Interviewer: The target is a MarR family transcriptional regulator from Siphonobacter, or possibly one domain of it, and the binder is an 84-residue minibinder.

Target sequence: MKKLTEDIIVTNLESQLGNSVAISFNMVNMLMVRLLDREYIRRGFTFQFDQVPVLAIVHLAGDSLLSQQDIATLIKRDKSSVRRSLQVLERDGYVQTLADTADKRKKLIRLTDKGKLVVEMAFSTASRFDDFLAKELSTDELDQLNQTLKKMHALYERQLAD

Starting design: GTVRRLFQRAVRLTQELIALIDNGDATPKKLRKLLKRVKELMEEAQDEIDKLKAEGGDEDDIEDAQTAYDFGAILRRHIRRLLQ

The predicted pose of the binder on its target:
């Protein structure tokens, strides 16, 4: 009886995956996030996948120091969410806050040596998932998926700006 | 087995470098000693990758050994940067 009920639930869920882009995207994303977070734990990292964009943008800025607002703008997240991520990352020694010499009230963010190391390992970990997908999906399937995601990203950005 | 030990060594070496940085104890002597162990890890990981591919080994084992090698390469570069 319980097994049959679970089979009905799985069948209904699979029906949604076949019929809704929004539901399918969210379900796939939640699984990817869970797998990456599990891999980060296995590697001894104290950050989660949703903090990787903050680390990544600070890393990509190189010698250019970014404020909290700059980071929020670049990664398309609200400032309070970015502030909470930075507080955790600073507590754990991945970033540090510097006073702006021109405006001491303005805080600039830089990676520590620990932060530089772990952001590269996070990239390597994410690249492993891309390699896994490439074994199971054709080049054409992956290219088409990436092109479709790029279009969706642009459409959603325009809607948020309006 | 062998792949699990390689993966665990890569994690341990990463944690050792982090601890040296966090404690302000990343001396050239300690960094060069750690670098030697990282190079040994990378050689062993590459040998295991080659062996598994030749034998048609488990794909998950190949990926774990590749992860150990890739972490070794990242560690090697950062240790060399700290030695400069």
């Amino acid at each position: 009886m319980k097994k049959l009920t679970e089979d009905i639930i799985v069948t209904n869920l699979e029906s949604q995956l076949g019929n809704s882009v929004a539901i399918s995207f969210n379900m796939v994303n939640m699984l990817m996030v869970r797998l990456l977070d599990r891999e980060y734990i296995r590697r001894g990292f104290t950050f989660q996948f949703d903090q990787v964009p903050v680390l990544a943008i600070v890393h990509l800025a190189g010698d250019s120091l970014l404020s909290q607002q700059d980071i929020a703008t670049l990664i398309k997240r609200d400032k309070s969410s970015v502030r909470r991520s930075l507080q955790v990352l600073e507590r754990d020694g991945y970033v540090q806050t510097l006073a702006d010499t021109a405006d001491k009230r303005k805080k600039l963010i830089r990676l520590t040596d620990k932060g530089k190391l772990v952001v590269e390992m996070a990239f390597s970990t994410a690249s492993r998932f891309d390699d896994f997908l490439a074994k199971e999906l054709s080049t054409d399937e992956l290219d088409q998926l990436n092109q479709t995601l790029k279009k969706m990203h642009a459409l959603y950005e325009r809607q948020l700006a309006d | 087995g062998t792949v699990r030990r390689l993966f665990q060594r890569a994690v341990r070496l990463t944690q050792e470098l982090i601890a040296l940085i966090d404690n302000g104890d990343a001396t050239p002597k300690k960094l060069r000693k750690l670098l030697k162990r990282v190079k040994e890890l990378m050689e062993e990981a590459q040998d295991e990758i080659d062996k598994l591919k030749a034998e048609g080994g488990d794909e998950d084992d190949i990926e774990d050994a590749q992860t150990a090698y890739d972490f070794g390469a990242i560690l090697r570069r950062h240790i060399r940067r700290l030695l400069q």

How does this design sit?

Designer: It binds through helices 1 and 3. Binder F7 and V11 lie against target R43, while T14, L17, I18, F71, I74 and L75 cover a greasy patch around target L117 and M121. Binder D22, E63 and R77 form salt bridges with target K114, R128 and E120, respectively. These structures, and every verdict on whether a substitution helps binding, come from computation rather than measurement.

Interviewer: In helix 1, binder I18 rests against target K114 and L117. What does I18F do?

Designer: It is predicted to be neutral. The ring keeps both neighbors and reaches target V118, while elsewhere binder E59 and Q66 gain contacts and E63 loses its salt bridge. The site seems to tolerate extra bulk without rewarding it, so I18 stays.

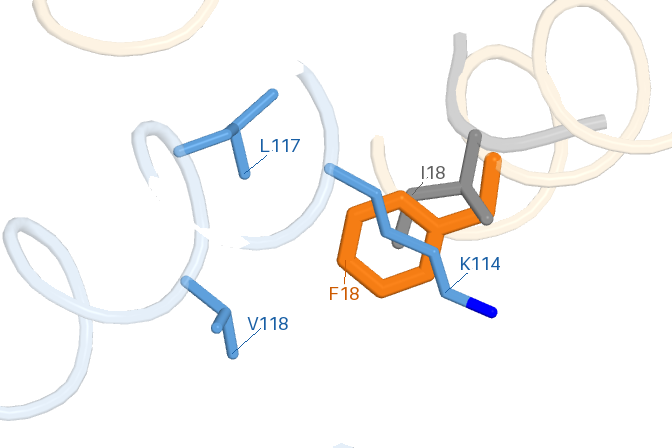
I18F is shown with target K114, L117 and V118, with the old side chain gray, the new one orange and target residues blue. Only one of the repeated predictions is pictured each time, with dashes for its possible hydrogen bonds; the discussion ignores those that don't recur across predictions.

Interviewer: Binder D70, in helix 3, only grazes target S124. How does D70K fare?

Designer: It comes out behind in the prediction. Lysine makes fuller contact with S124, but it replaces a negative charge with a positive one near target R128, which is probably unfavorable.

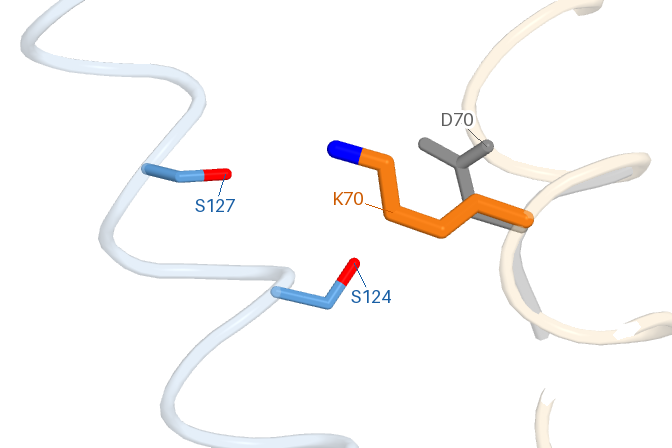
D70K is shown with target S124 and S127.

Interviewer: What about D22H, where the helix 1 aspartate forms a salt bridge with target K114?

Designer: Computed binding goes down. Histidine hardly reaches K114 and, being mostly uncharged, cannot replace the ion pair. That suggests the bridge is worth keeping.

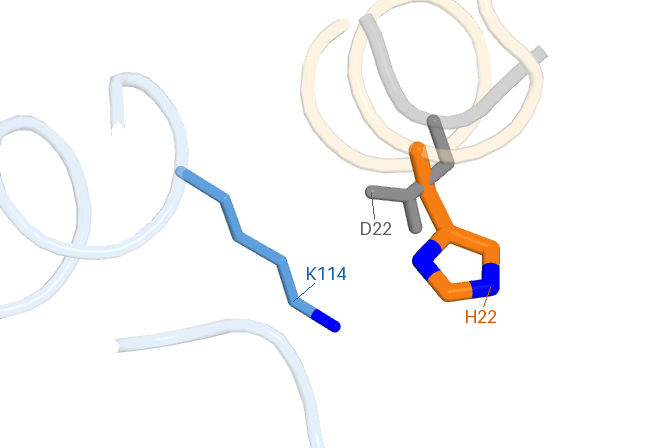
D22H is shown with target K114.

Interviewer: Binder H78, in helix 3, touches target K116 and L117 and hydrogen-bonds to E120. What happens with H78L?

Designer: That is a large predicted loss. The variant has no reliably modelled binding arrangement, so there are no new contacts to read. Leucine cannot hydrogen-bond through its side chain, which may matter among these charged neighbors.

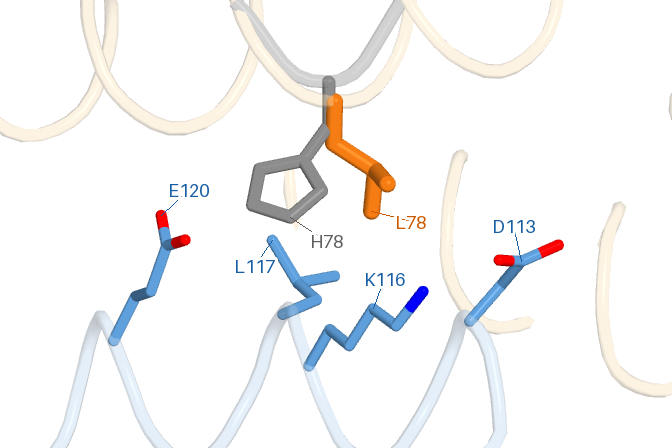
H78L is shown with target D113, K116, L117 and E120.

Interviewer: Early in helix 3, binder E59 just brushes target K135. And with E59W?

Designer: The variant comes out ahead in the prediction and becomes the current lead. Tryptophan lies against target D131, F132 and K135. Binder D64 also gains a salt bridge to target R42, and Q66 meets target R128. The broad ring probably helps by covering a phenylalanine and a lysine's hydrocarbon stem that glutamate left largely unused.

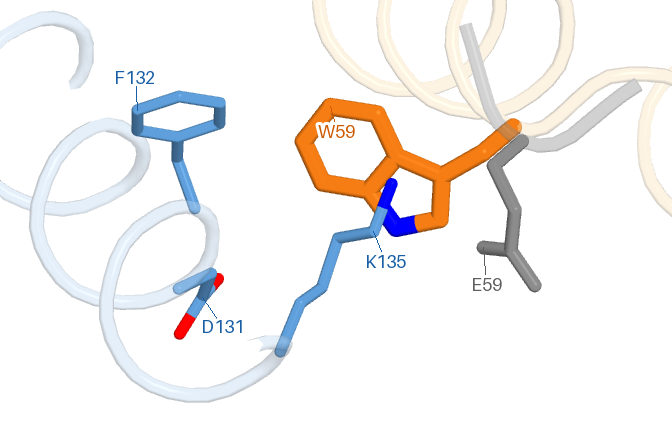
E59W is shown with target D131, F132 and K135.

Interviewer: In that lead, binder T67 of helix 3 hydrogen-bonds to target R43. What does T67I do?

Designer: It is predicted to be harmful. Isoleucine touches target R128 but gives up the hydrogen bond. The binder also loses the D64 bridge, the Q66 contact with R128 and the F71 contact with target F45. In these surroundings, the swap seems to unsettle its neighbors.

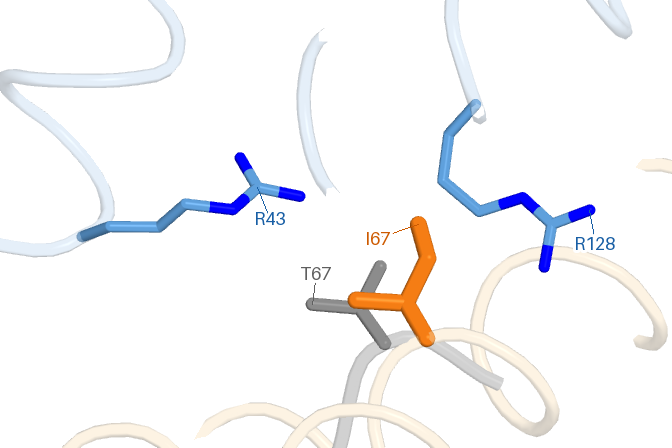
T67I is shown with target R43 and R128.

Interviewer: Binder D70 now forms a salt bridge with target R128. How about D70Y?

Designer: Computed binding goes down sharply. Tyrosine only skims target S124, the bridge is gone, and binder F71 parts from target F45. Together with D70K, this suggests the position suits a small acidic residue.

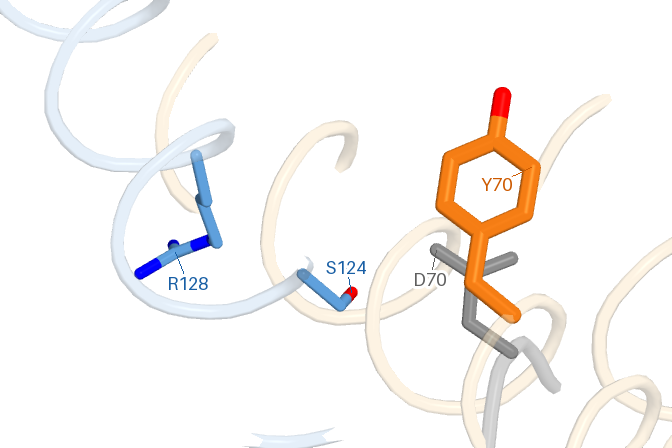
D70Y is shown with target S124 and R128.

Interviewer: Next door, binder F71 sits against target R43, F45 and M121. What follows from F71V?

Designer: It is predicted to be harmless, with no real gain, so the lead is unchanged. Valine keeps only M121. Binder F7 loses target R43 and T14 loses M121, while L82 gains target D113. The contacts don't explain why this costs so little, but the ring appears dispensable.

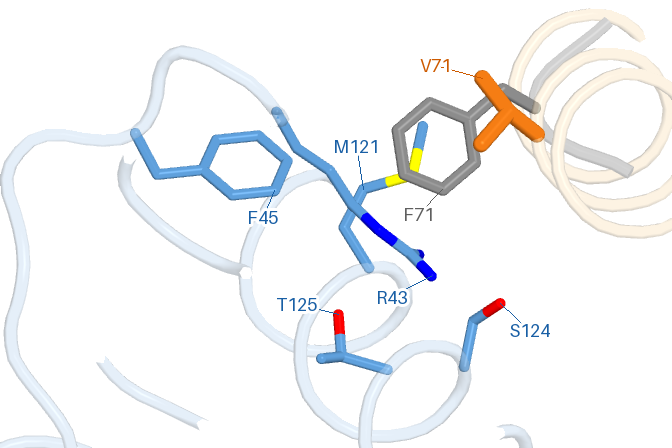
F71V is shown with target R43, F45, M121, S124 and T125.

Interviewer: Binder H78 still has its hydrogen bond to target E120. What does H78R do?

Designer: It gives a predicted loss. Arginine forms a salt bridge with E120 and still touches target K116 and L117, but it brings its positive charge close to K116. That repulsion, or the added length, may outweigh the bridge.

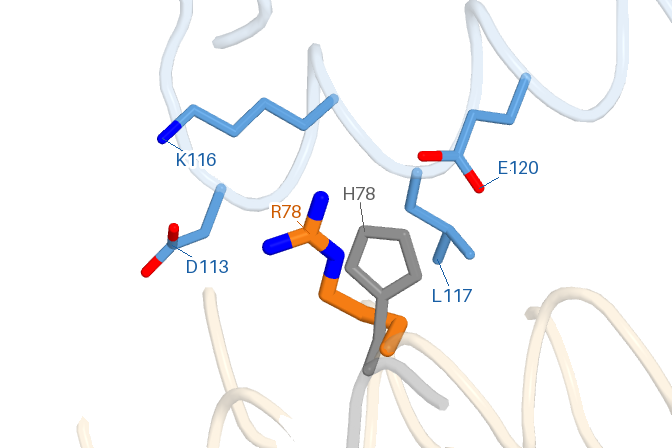
H78R is shown with target D113, K116, L117 and E120.

Interviewer: Consider I21K/F71W/L82Y. Binder I21 in helix 1 touches target D113, L82 near the end of helix 3 grazes it, and F71 has the same partners as before.

Designer: The combination is predicted to be deleterious. K21 pairs with D113, W71 keeps the phenylalanine's contacts, and Y82 remains peripheral. Binder D64 gains a bridge to target R43, but helix 1 loses the D22 bridge and contacts from F7 and V11. That loosening may be the cost, though no single substitution can be blamed.

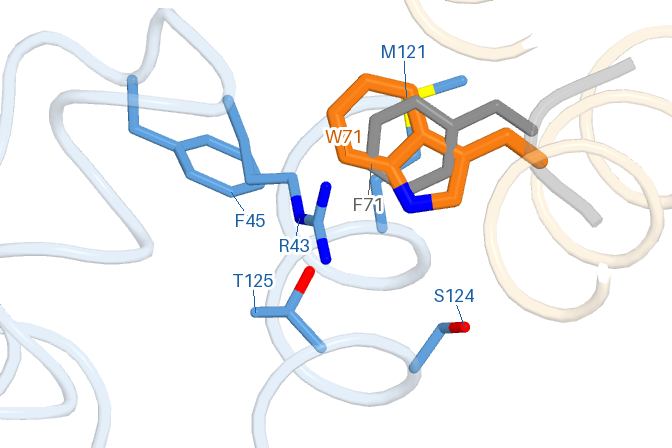
F71W is shown with target R43, F45, M121, S124 and T125.

Interviewer: And W59E/D64Q/I74H, all in helix 3? W59 covers target D131, F132 and K135, D64 pairs with target R42, and I74 lies against target E120 and M121.

Designer: This variant comes out far behind in the prediction, and its placement on the target is uncertain. It undoes the helpful tryptophan, removes a bridging charge and makes a hydrophobic contact more polar. Any of these could contribute.

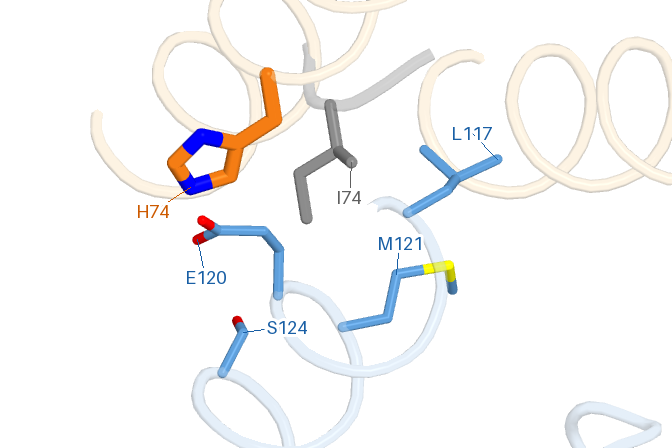
I74H is shown with target L117, E120, M121 and S124.

Interviewer: Binder Q66, in helix 3, leans on target R128. What does Q66E change?

Designer: Computed binding holds about level, and the substitution is not kept. Glutamate preserves the contact and adds a salt bridge. Binder D70 already pairs with R128, so another acid may add little.

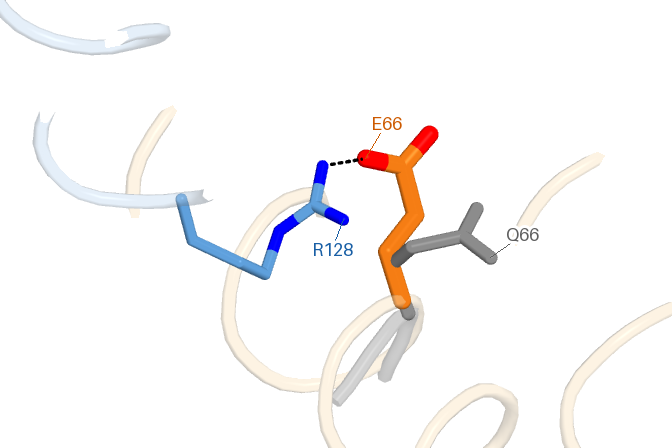
Q66E is shown with target R128.

Interviewer: What about Q66E/T67I/F71M? The old residues supply the contact with target R128, the hydrogen bond to target R43, and the ring against target R43, F45 and M121.

Designer: Together they are predicted to be beneficial, and this becomes the current lead. E66 pairs with R128 despite nearing target D131, I67 touches both R43 and R128, and M71 retains R43 and M121. Binder L75 loses target L117. Alone, Q66E is neutral and T67I harmful in the prediction, so context seems to matter. Flexible methionine may let isoleucine settle between the arginines, but F71M is not tested alone, so the credit belongs to the set.

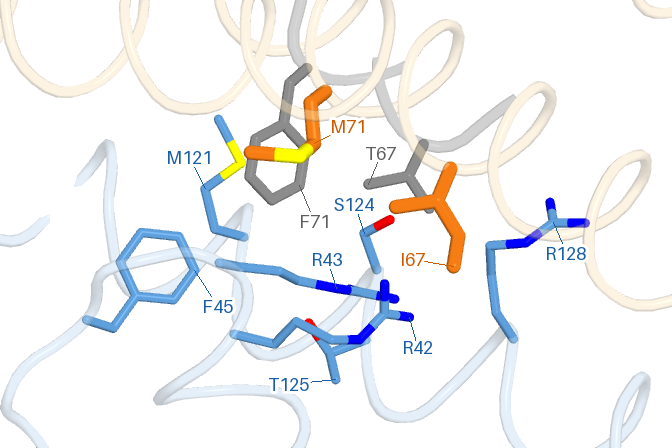
F71M and T67I are shown with target R42, R43, F45, M121, S124, T125 and R128.

Interviewer: Take I74D/H78Q/L82F. Here binder I74 touches target E120 and M121, H78 touches target K116 and L117 and hydrogen-bonds to the backbone of target D113, and L82 rests on D113.

Designer: The result is a large predicted loss. D74 hydrogen-bonds to target S124, Q78 touches L117 and hydrogen-bonds to E120, and F82 scarcely meets D113. Binder W59 loses target K135 and I67 loses target R43, although E63 escapes the like charge of target D131. Replacing a hydrophobic contact with an acid near E120 is a plausible cause, but the effects cannot be separated.

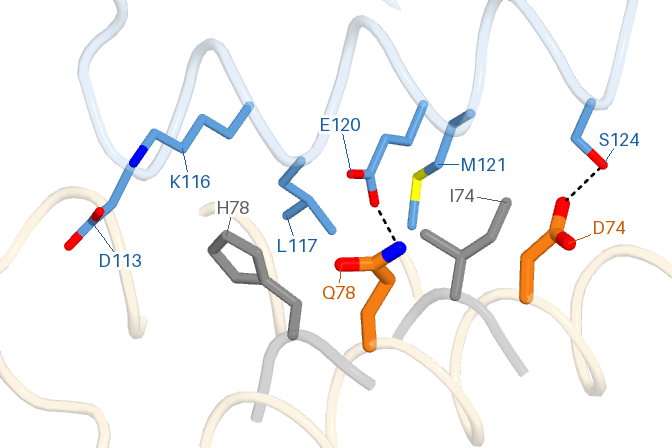
H78Q and I74D are shown with target D113, K116, L117, E120, M121 and S124.

Interviewer: Binder R37, in helix 2, has no lasting contact with the target. What does R37K do?

Designer: It is predicted to be neutral, and R37 stays. Lysine makes no steady contact either, as expected for a conservative swap away from the interface.

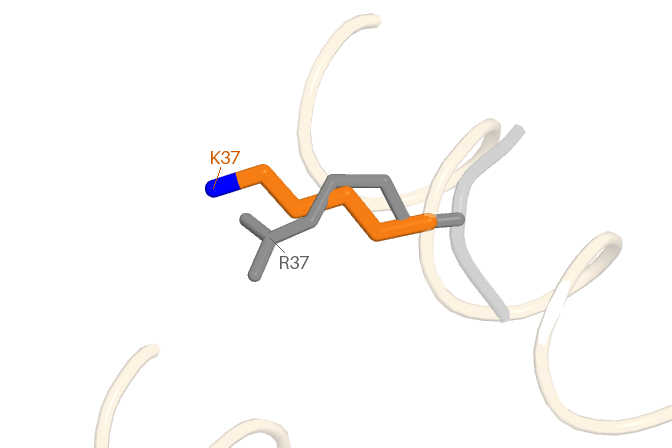
R37K is shown, with no target residue close enough to be drawn.

Interviewer: How does D64L/L75A/L82K fare? Binder D64 pairs with target R42, L75 touches target M121, and L82 touches target D113.

Designer: Computed binding goes down. K82 gains a salt bridge with D113, but L64 barely reaches R42, A75 only skims target L117 and M121, and binder I67 loses target R43. The new ion pair apparently cannot repay the lost bridge and packing, though the individual costs are unknown.

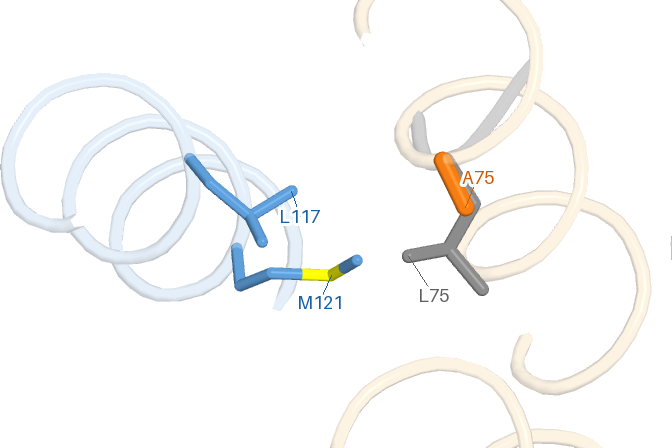
L75A is shown with target L117 and M121.

Interviewer: What about H78N, given the histidine's contacts with target K116, L117 and the D113 backbone?

Designer: It is predicted to be helpful and becomes the current lead. Asparagine keeps L117, leaves K116 and D113, and hydrogen-bonds to target E120, while binder I21 gains target K114. A compact, uncharged hydrogen-bond donor seems to suit this spot better than leucine or arginine. Glutamine makes similar contacts in a losing variant, but its accompanying substitutions cloud that comparison.

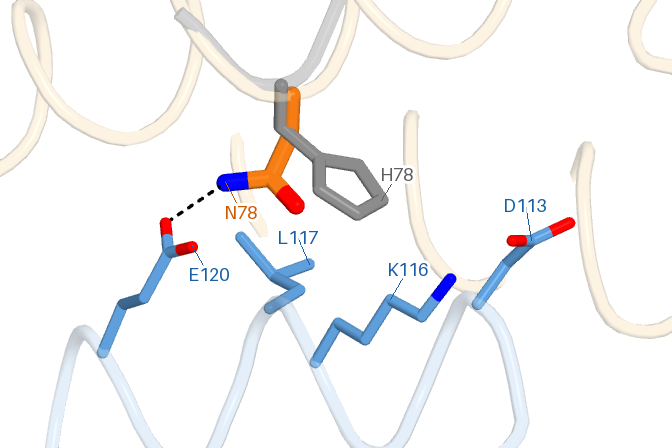
H78N is shown with target D113, K116, L117 and E120.

Interviewer: Which design is best overall?

Designer: The one carrying E59W/Q66E/T67I/F71M/H78N. It comes out far ahead of the start in the prediction, with a confidently modelled interface.

Final design: GTVRRLFQRAVRLTQELIALIDNGDATPKKLRKLLKRVKELMEEAQDEIDKLKAEGGDWDDIEDAEIAYDMGAILRRNIRRLLQ

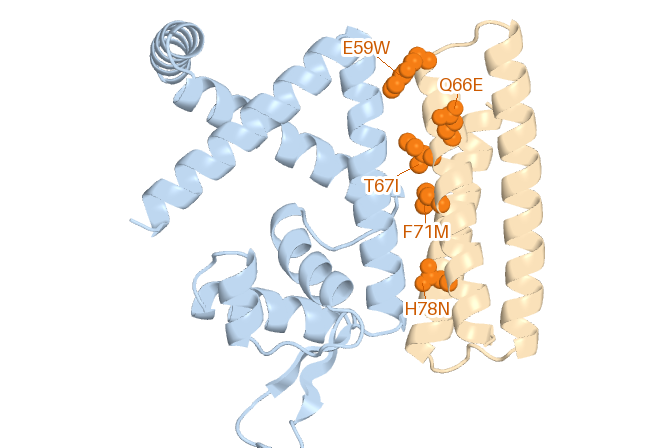
The final complex is shown with the target pale blue, the binder pale orange and side chains that differ from the start as orange spheres.

Interviewer: So what does this target want from a binder?

Designer: The predictions favor a hydrophobic center with well-matched charges around it. Binder T14, L17, I18, M71, I74 and L75 cover the patch around target L117 and M121, while F7 and V11 lie against target R43. Tryptophan at 59 extends the interface to target F132, and asparagine at 78 meets target E120. I67 is favored only alongside E66 and M71.

Around that center, binder acids face the target's basic residues: D22 with K114, D60 with K135, D64 with R42, and E63, E66 and D70 with R128. Binder R77 and R81 pair with target E120. Of these charges, D22 and D70 have direct support from single substitutions.

The predictions disfavor histidine at 22, lysine or tyrosine at 70, and leucine or arginine at 78. Making 74 polar or shrinking 75 also looks risky, though that evidence comes only from combined substitutions. An added salt bridge is not enough by itself to bring a predicted gain, especially near a like charge or at the expense of existing contacts.